# Designing a minibinder for a SiaC family protein

The exposed edge of a beta strand poses a double chemical problem. Its backbone needs hydrogen bond partners in the correct register, while its side chains, some greasy and some charged, each need suitable neighbours. Such an edge is the site here, on a SiaC family regulatory phosphoprotein domain-containing protein from Reichenbachiella.

Target sequence: MERKKKSPHVTTLLYKERISKKSKLKIYPSRITPYVLIDPEKELFLMKGKSSPEDTVKFYNLIFLGLKHYPLTGKNRLSVHLSLTYFNSSSAKCLFDLMKIFKQIKAYGLEVKVSWYYEVDDEDMLEAGEDYSAISGIPFHFVELDIIGKAAVL

Starting binder, 76 residues: DYWYPYLIVNKYIDDDGNTIYSWIYQMGDTEDVAEDPLYESSGKGETKEELIAELRKVVPYEKLLERITKAIEAFN

All structures and outcomes here are computed predictions, untested by experiment.

The binder's first strand pairs with the target from Thr11 to Lys21. Its second helix lies across the side chains of that stretch, and its third strand meets a target helix bearing Lys58, Leu62 and Leu65. Each variant mutates the best binder so far, called the incumbent.

1. Tryptophan goes in place of Ile8, leucine in place of Asp29, lysine in place of Pro60 and isoleucine in place of Glu62. On the target, Ile8 grazes the strand, Asp29 pairs with Lys21, Pro60 meets Leu25 and the Lys26 backbone, and Glu62 hydrogen bonds to Tyr28. Predicted affinity falls far below the incumbent's. No reliable complex emerges, and the blame cannot be assigned to one mutation.

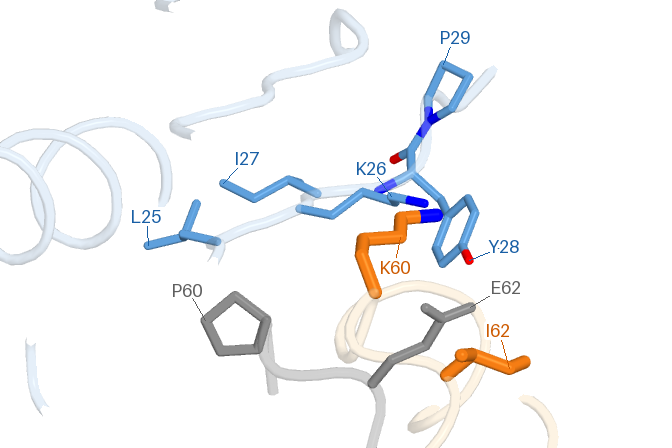
Lysine at 60 and isoleucine at 62, overlaid on the earlier pose near target Leu25, Lys26 and Tyr28, with old side chains gray, new ones orange and target residues blue. These views use one predicted model apiece and draw its polar contacts as dashes; a bond that most other predictions lack is treated as absent in the text.

2. Phenylalanine goes in place of Tyr61, a loop residue nestled against target Ile19, Ser23, Lys24 and Leu25. Once it is introduced, the design is predicted to bind more tightly and becomes the incumbent. The ring keeps the same neighbours, while binder Asp1 and Leu64 gain contact with target Lys21 and Tyr15, respectively. This partly greasy niche probably prefers a ring without a hydroxyl to desolvate.

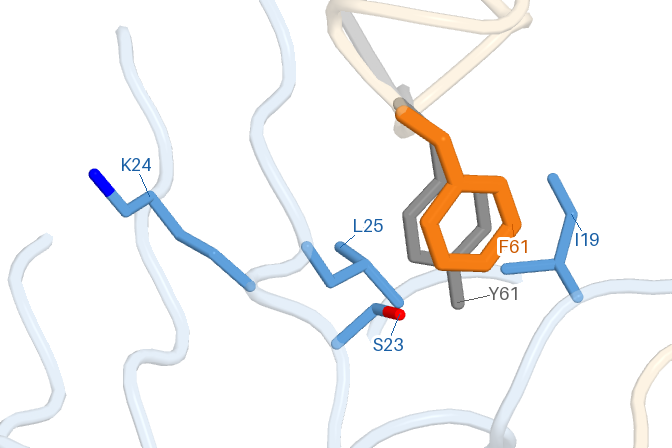
Phenylalanine in place of Tyr61, with target Ile19, Ser23, Lys24 and Leu25.

3. This variant has glutamine in place of Lys11, aspartate in place of Glu40, arginine in place of Pro60 and valine in place of Leu65. The originals meet, in order, the target's Thr11 backbone, Lys58 (faintly), the Leu25, Lys26 and Leu62 patch, and Tyr28. Modelled affinity is greatly diminished. The binder finds no convincing position, perhaps through lost nonpolar packing, though the mutations cannot be separated.

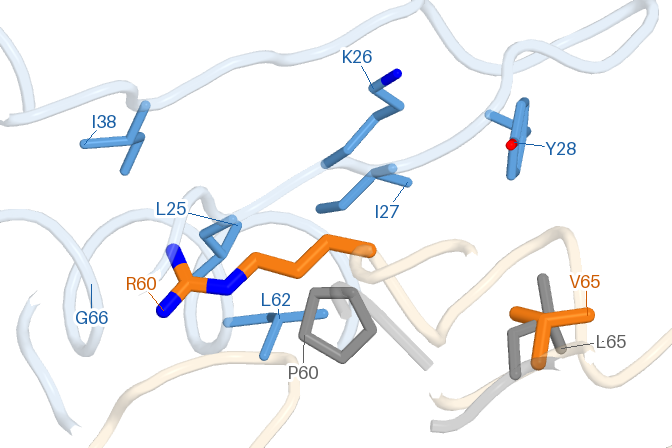
Arginine at 60 and valine at 65, overlaid on the earlier pose near target Leu25, Tyr28 and Leu62.

4. Glutamate goes in place of Asp29, lysine in place of Phe61, serine in place of Arg67 and glutamine in place of Asn76. Phe61 sits by target Ile19 and Leu25, Arg67 forms a salt bridge with target Glu17, and the other two only skim the surface. With these included, the binder is expected to underperform the incumbent badly. Its placement becomes uncertain. A charge in the greasy niche is one plausible cause.

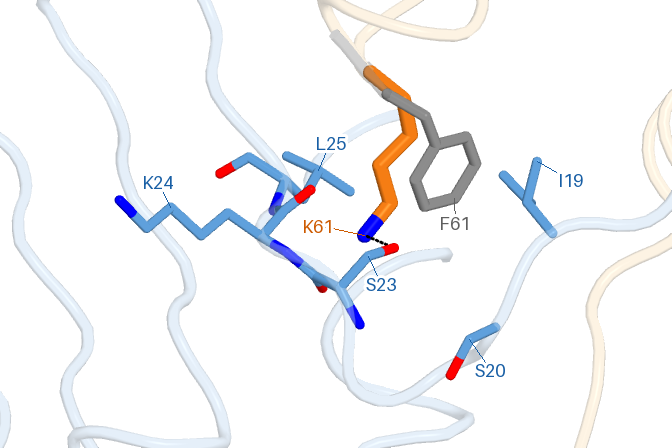
Lysine in place of Phe61, near target Ile19, Ser23 and Leu25.

5. Histidine goes in place of Asn10, which reaches from the first strand to touch target Val10 and hydrogen bond to Thr12. The histidine form is predicted to grip about as tightly, so the incumbent stays. Both interactions survive, and binder His10 and Ile8 now rest against target Thr12. The polar ring apparently does the amide's job.

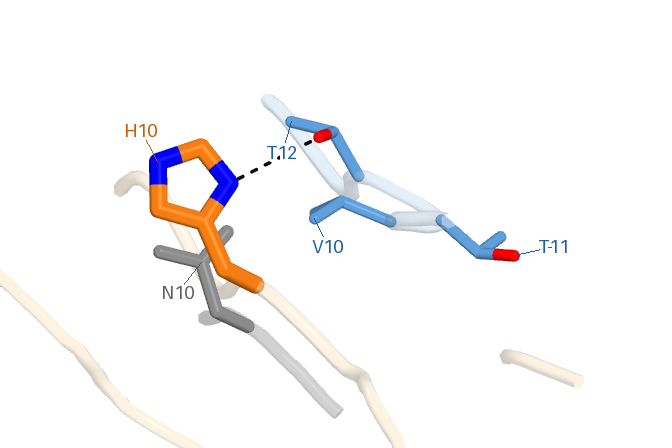
Histidine in place of Asn10, with target Val10, Thr11 and Thr12.

6. Methionine goes in place of Ala71, which faces target Leu13 and Tyr15 from the second helix. Computed affinity roughly matches the incumbent's, and alanine stays. Methionine touches Tyr15 but not Leu13, and binder Asp1 loses its packing against target Lys21. There seems to be room for a longer side chain, but no reward.

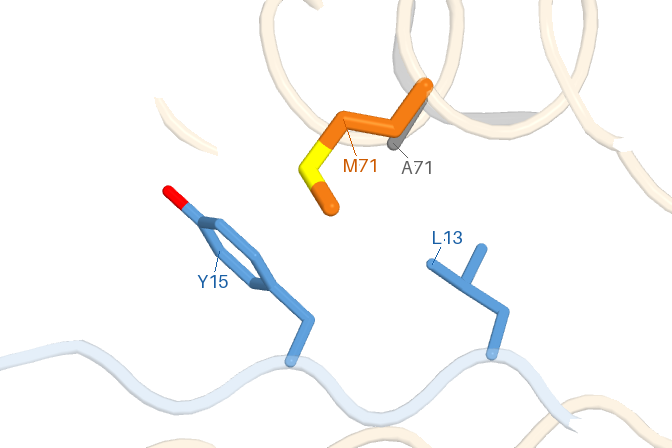
Methionine in place of Ala71, beside target Leu13 and Tyr15.

7. Phenylalanine goes in place of Tyr12, histidine in place of Leu38, arginine in place of Glu62 and valine in place of Phe75. On the target, Tyr12 touches Val10, Leu38 touches Leu65, Glu62 bonds with Lys26 and Tyr28, and Phe75 covers Thr11 through Leu13. Together the mutations make a weaker predicted binder. The first two keep their partners, but arginine brings positive charge near target Lys26 and valine hardly reaches the strand. Either repulsion or lost coverage could contribute.

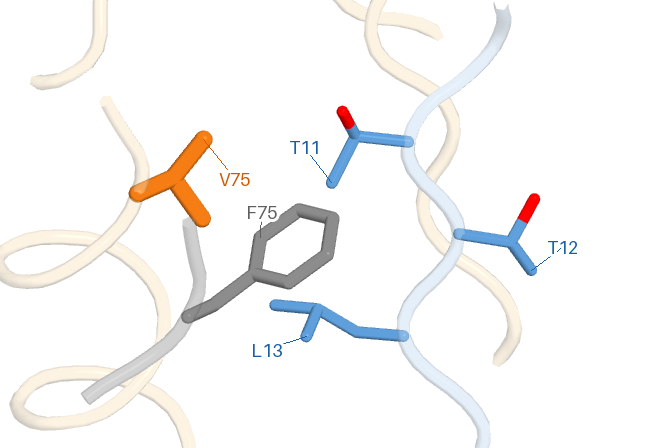
Valine in place of Phe75, with target Thr11, Thr12 and Leu13.

8. Tyrosine goes in place of Leu7, whose backbone pairs with target Tyr15. Predicted affinity is diminished versus the incumbent. The backbone bond holds and the ring reaches target Leu13 and Tyr15, but binder Val9 loses its packing against Leu13, as do Ile68 and Ala71 against Tyr15. The larger side chain probably wins its contacts by displacing its neighbours.

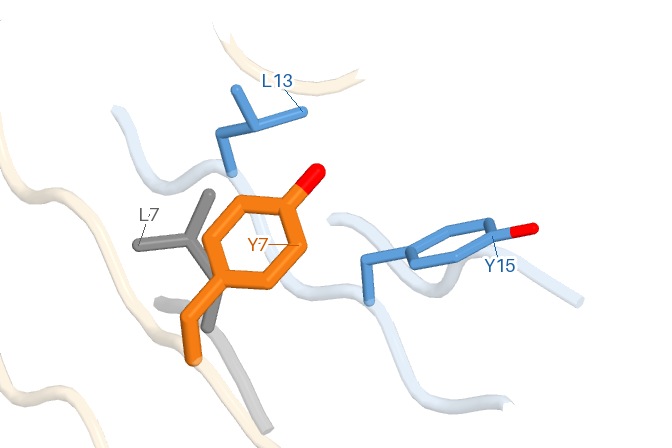
Tyrosine in place of Leu7, beside target Leu13 and Tyr15.

9. This variant has alanine in place of Glu40, glycine in place of Pro60, isoleucine in place of Glu62 and asparagine in place of Leu64. Glu40 brushes target Lys58, Pro60 and Glu62 hold the region around target Lys26, and Leu64 covers target Tyr15, Glu17 and Ile19. With this set, the binder is expected to trail far behind. No dependable pose remains. A looser loop, a missing salt bridge and reduced hydrophobic cover are all possible reasons.

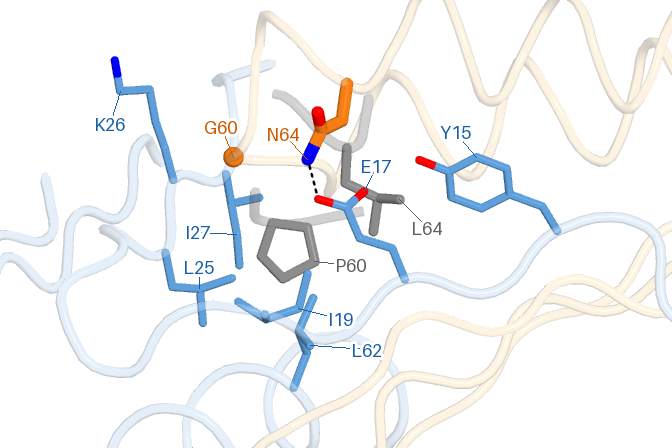
Glycine at 60 and asparagine at 64, near target Tyr15, Glu17, Ile19, Leu25 and Lys26.

10. Leucine goes in place of Ile72, a second-helix residue just within reach of target Leu13. The leucine form has about the same modelled grip and is not kept. It settles against Leu13, while binder Ile8 and Val9 lose packing with target Leu14 and Leu13. Gain and loss may cancel.

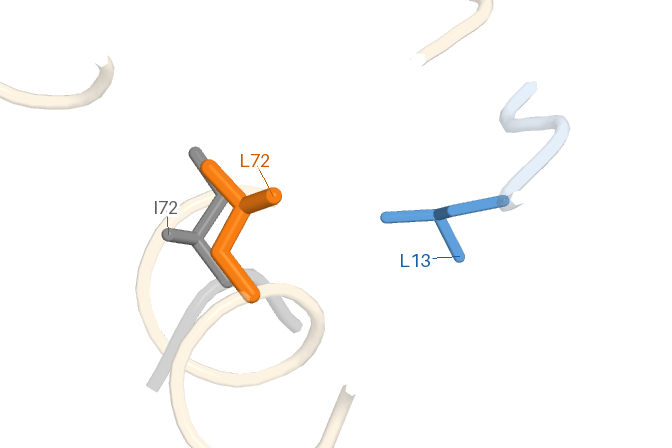
Leucine in place of Ile72, beside target Leu13.

11. Leucine goes in place of Asn10, the neighbour of target Val10 and hydrogen bond partner of Thr12. Predicted affinity drops sharply, and no trustworthy pose is found. Leucine is close to asparagine in size, but its side chain cannot hydrogen bond. Since histidine keeps that bond and is tolerated, polarity probably matters here.

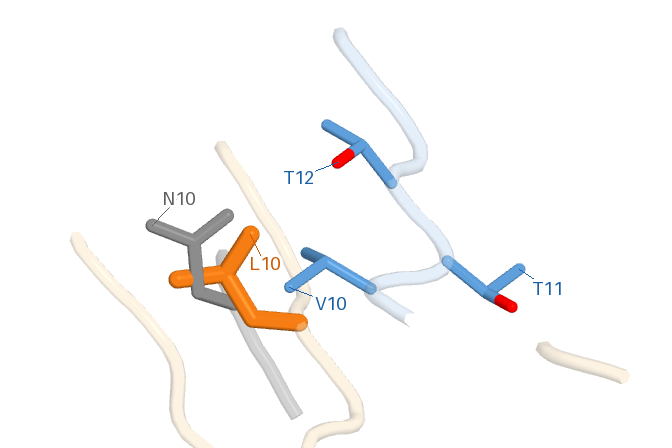
Leucine in place of Asn10, with target Val10, Thr11 and Thr12.

12. Valine goes in place of Trp3, serine in place of Ile8, valine in place of Asn10 and isoleucine in place of Phe61. On the target, Trp3 spans Lys21, Leu65 and His69, Ile8 touches Leu14, Asn10 bonds to Thr12, and Phe61 adjoins Ile19 and Leu25. The design becomes a far weaker predicted binder, with no settled position. Losing two aromatic side chains and a polar one could explain it, although their shares are unknown.

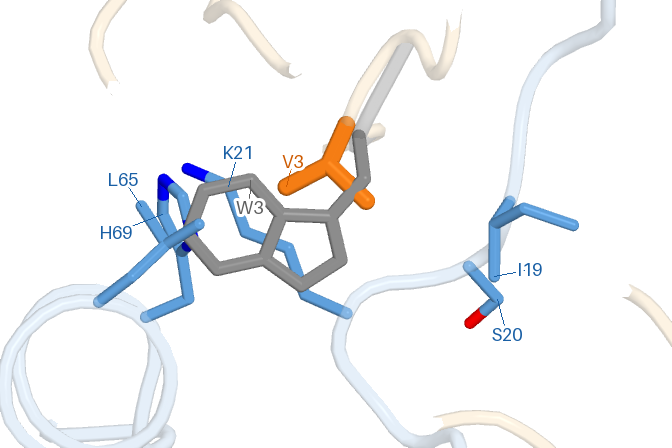
Valine in place of Trp3, near target Ile19, Lys21, Leu65 and His69.

13. Asparagine goes in place of Glu40, a third-strand residue that only brushes target Lys58. Computed affinity is greatly diminished. Asparagine makes no lasting contact, binder Ser41 loses its hydrogen bond to Lys58, and binder Leu38 and Asp1 lose packing against target Leu65 and Lys21. Glutamate may help orient this strand through attraction to the lysine, but its slight direct contact does not explain so large an effect.

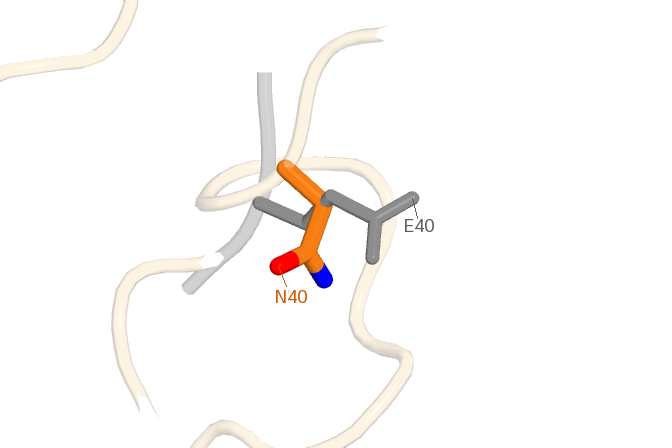
Asparagine in place of Glu40, with no target residue near enough to show.

14. Arginine goes in place of the binder's Leu65, which leans on target Tyr28 from the second helix. As long as it is included, the binder is expected to fall far short of the incumbent. No bound arrangement can be assigned with confidence. A long, charged side chain probably disrupts nonpolar packing that seats the helix.

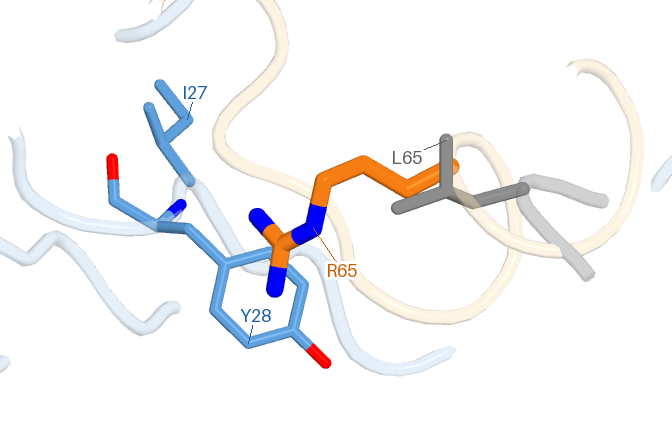
Arginine in place of binder Leu65, overlaid on the earlier pose near target Ile27 and Tyr28.

15. Asparagine goes in place of Pro5, a first-strand residue that pairs with the backbone of target Glu17 and rests against Glu17 and Ile19. The asparagine form is predicted to grip more tightly and becomes the incumbent. It gives up that packing but keeps the pairing and adds a hydrogen bond to the Glu17 backbone. Proline is rigid and lacks a backbone NH, so its removal may also let the strand pair more comfortably.

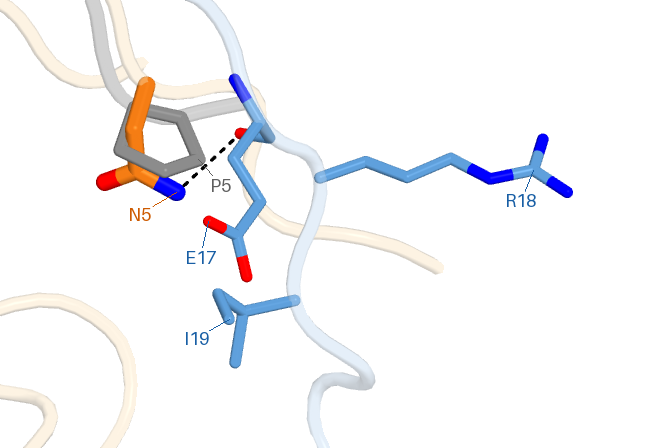
Asparagine in place of Pro5, with target Glu17, Arg18 and Ile19.

16. Lysine goes in place of Glu46, a loop residue with no persistent target contact. Predicted affinity is about level with the incumbent's, and glutamate stays. Lysine finds no partner either, which probably explains why reversing the charge matters so little.

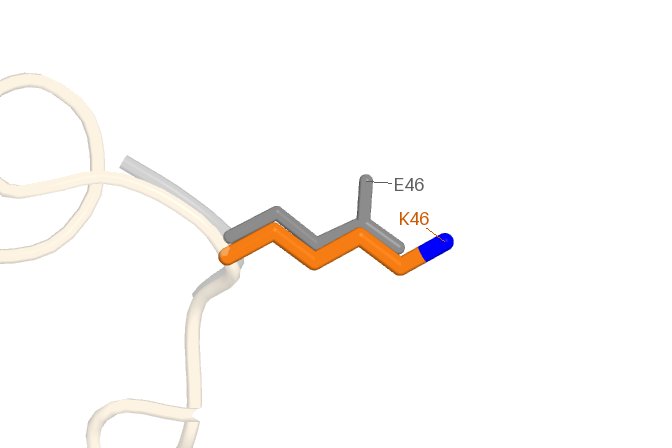
Lysine in place of Glu46, with no target residue near enough to show.

17. Leucine goes in place of Tyr6, valine in place of Gly45, aspartate in place of Glu62 and asparagine in place of Arg67. Tyr6 lies against target Leu14 and Lys16, Gly45 has no regular partner, and Glu62 and Arg67 form salt bridges with target Lys26 and Glu17. The design becomes a tighter predicted binder, and all four carry forward. Leu6 keeps both neighbours, Val45 stays off the interface, and Asn67 trades the salt bridge for a hydrogen bond. Asp62 keeps its bridge while adding packing with target Lys26 and a hydrogen bond to Tyr28. The shorter acid may fit better, or valine may steady the third strand, but neither is tested alone.

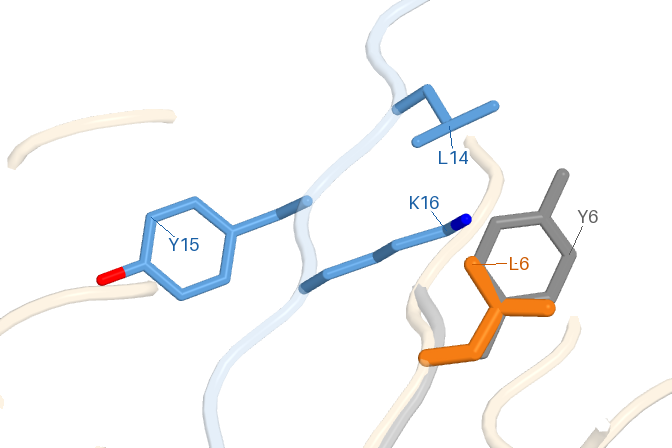
Leucine in place of Tyr6, with target Leu14, Tyr15 and Lys16.

18. Threonine goes in place of Ile8, which now only grazes target Thr12 and Leu13. Modelled affinity is essentially retained, and the incumbent stands. Threonine picks up target Leu14 as binder Leu6 lets it go, and binder Asn67 gains contact with target Tyr15. Threonine and isoleucine both have branched shapes that suit strands, which may make them interchangeable here.

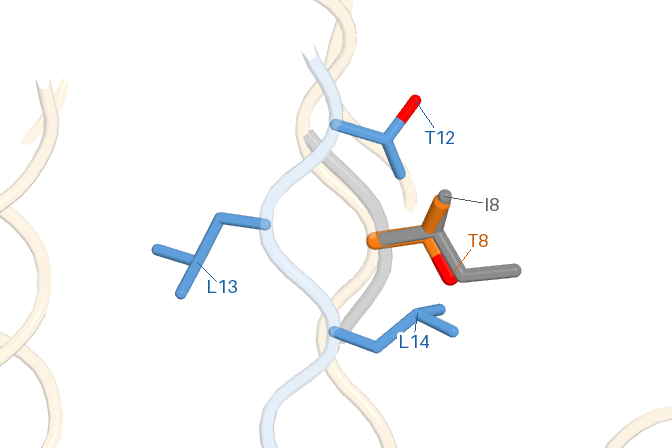
Threonine in place of Ile8, with target Thr12, Leu13 and Leu14.

The best design overall is variant 17, which carries Asn5, Leu6, Val45, Phe61, Asp62 and Asn67. It is predicted to bind far better than the starting design, with a confidently modelled interface.

Final sequence: DYWYNLLIVNKYIDDDGNTIYSWIYQMGDTEDVAEDPLYESSGKVETKEELIAELRKVVPFDKLLENITKAIEAFN

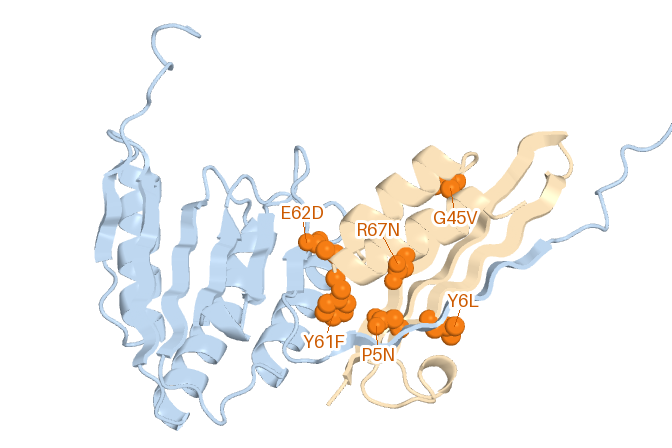
The final complex, with the target pale blue, the binder pale orange and side chains that differ from the start as orange spheres.

What does this target want? The predictions favor a binder strand that pairs along target Thr11 to Lys21, with asparagine over proline at binder position 5 and a hydrogen bonding side chain, asparagine or histidine, at 10. They also favor nonpolar cover beside that strand: phenylalanine at 61 against target Ile19 and Leu25, and leucine at 65 against target Tyr28. Binder Trp3, Pro60, Leu64 and Phe75 add packing, and an acid at 62 complements target Lys26, although these positions change only in groups. Glutamate at 40 is worth keeping despite its faint contact.

The predictions argue against leucine at binder position 10, arginine at 65, asparagine at 40 and a bulky tyrosine at 7, and less certainly against positive charge at 60 to 62. Positions 8, 46, 71 and 72 each tolerate a single mutation without benefit. On this surface, a new contact is not predicted to help if it merely takes one away from a neighbour.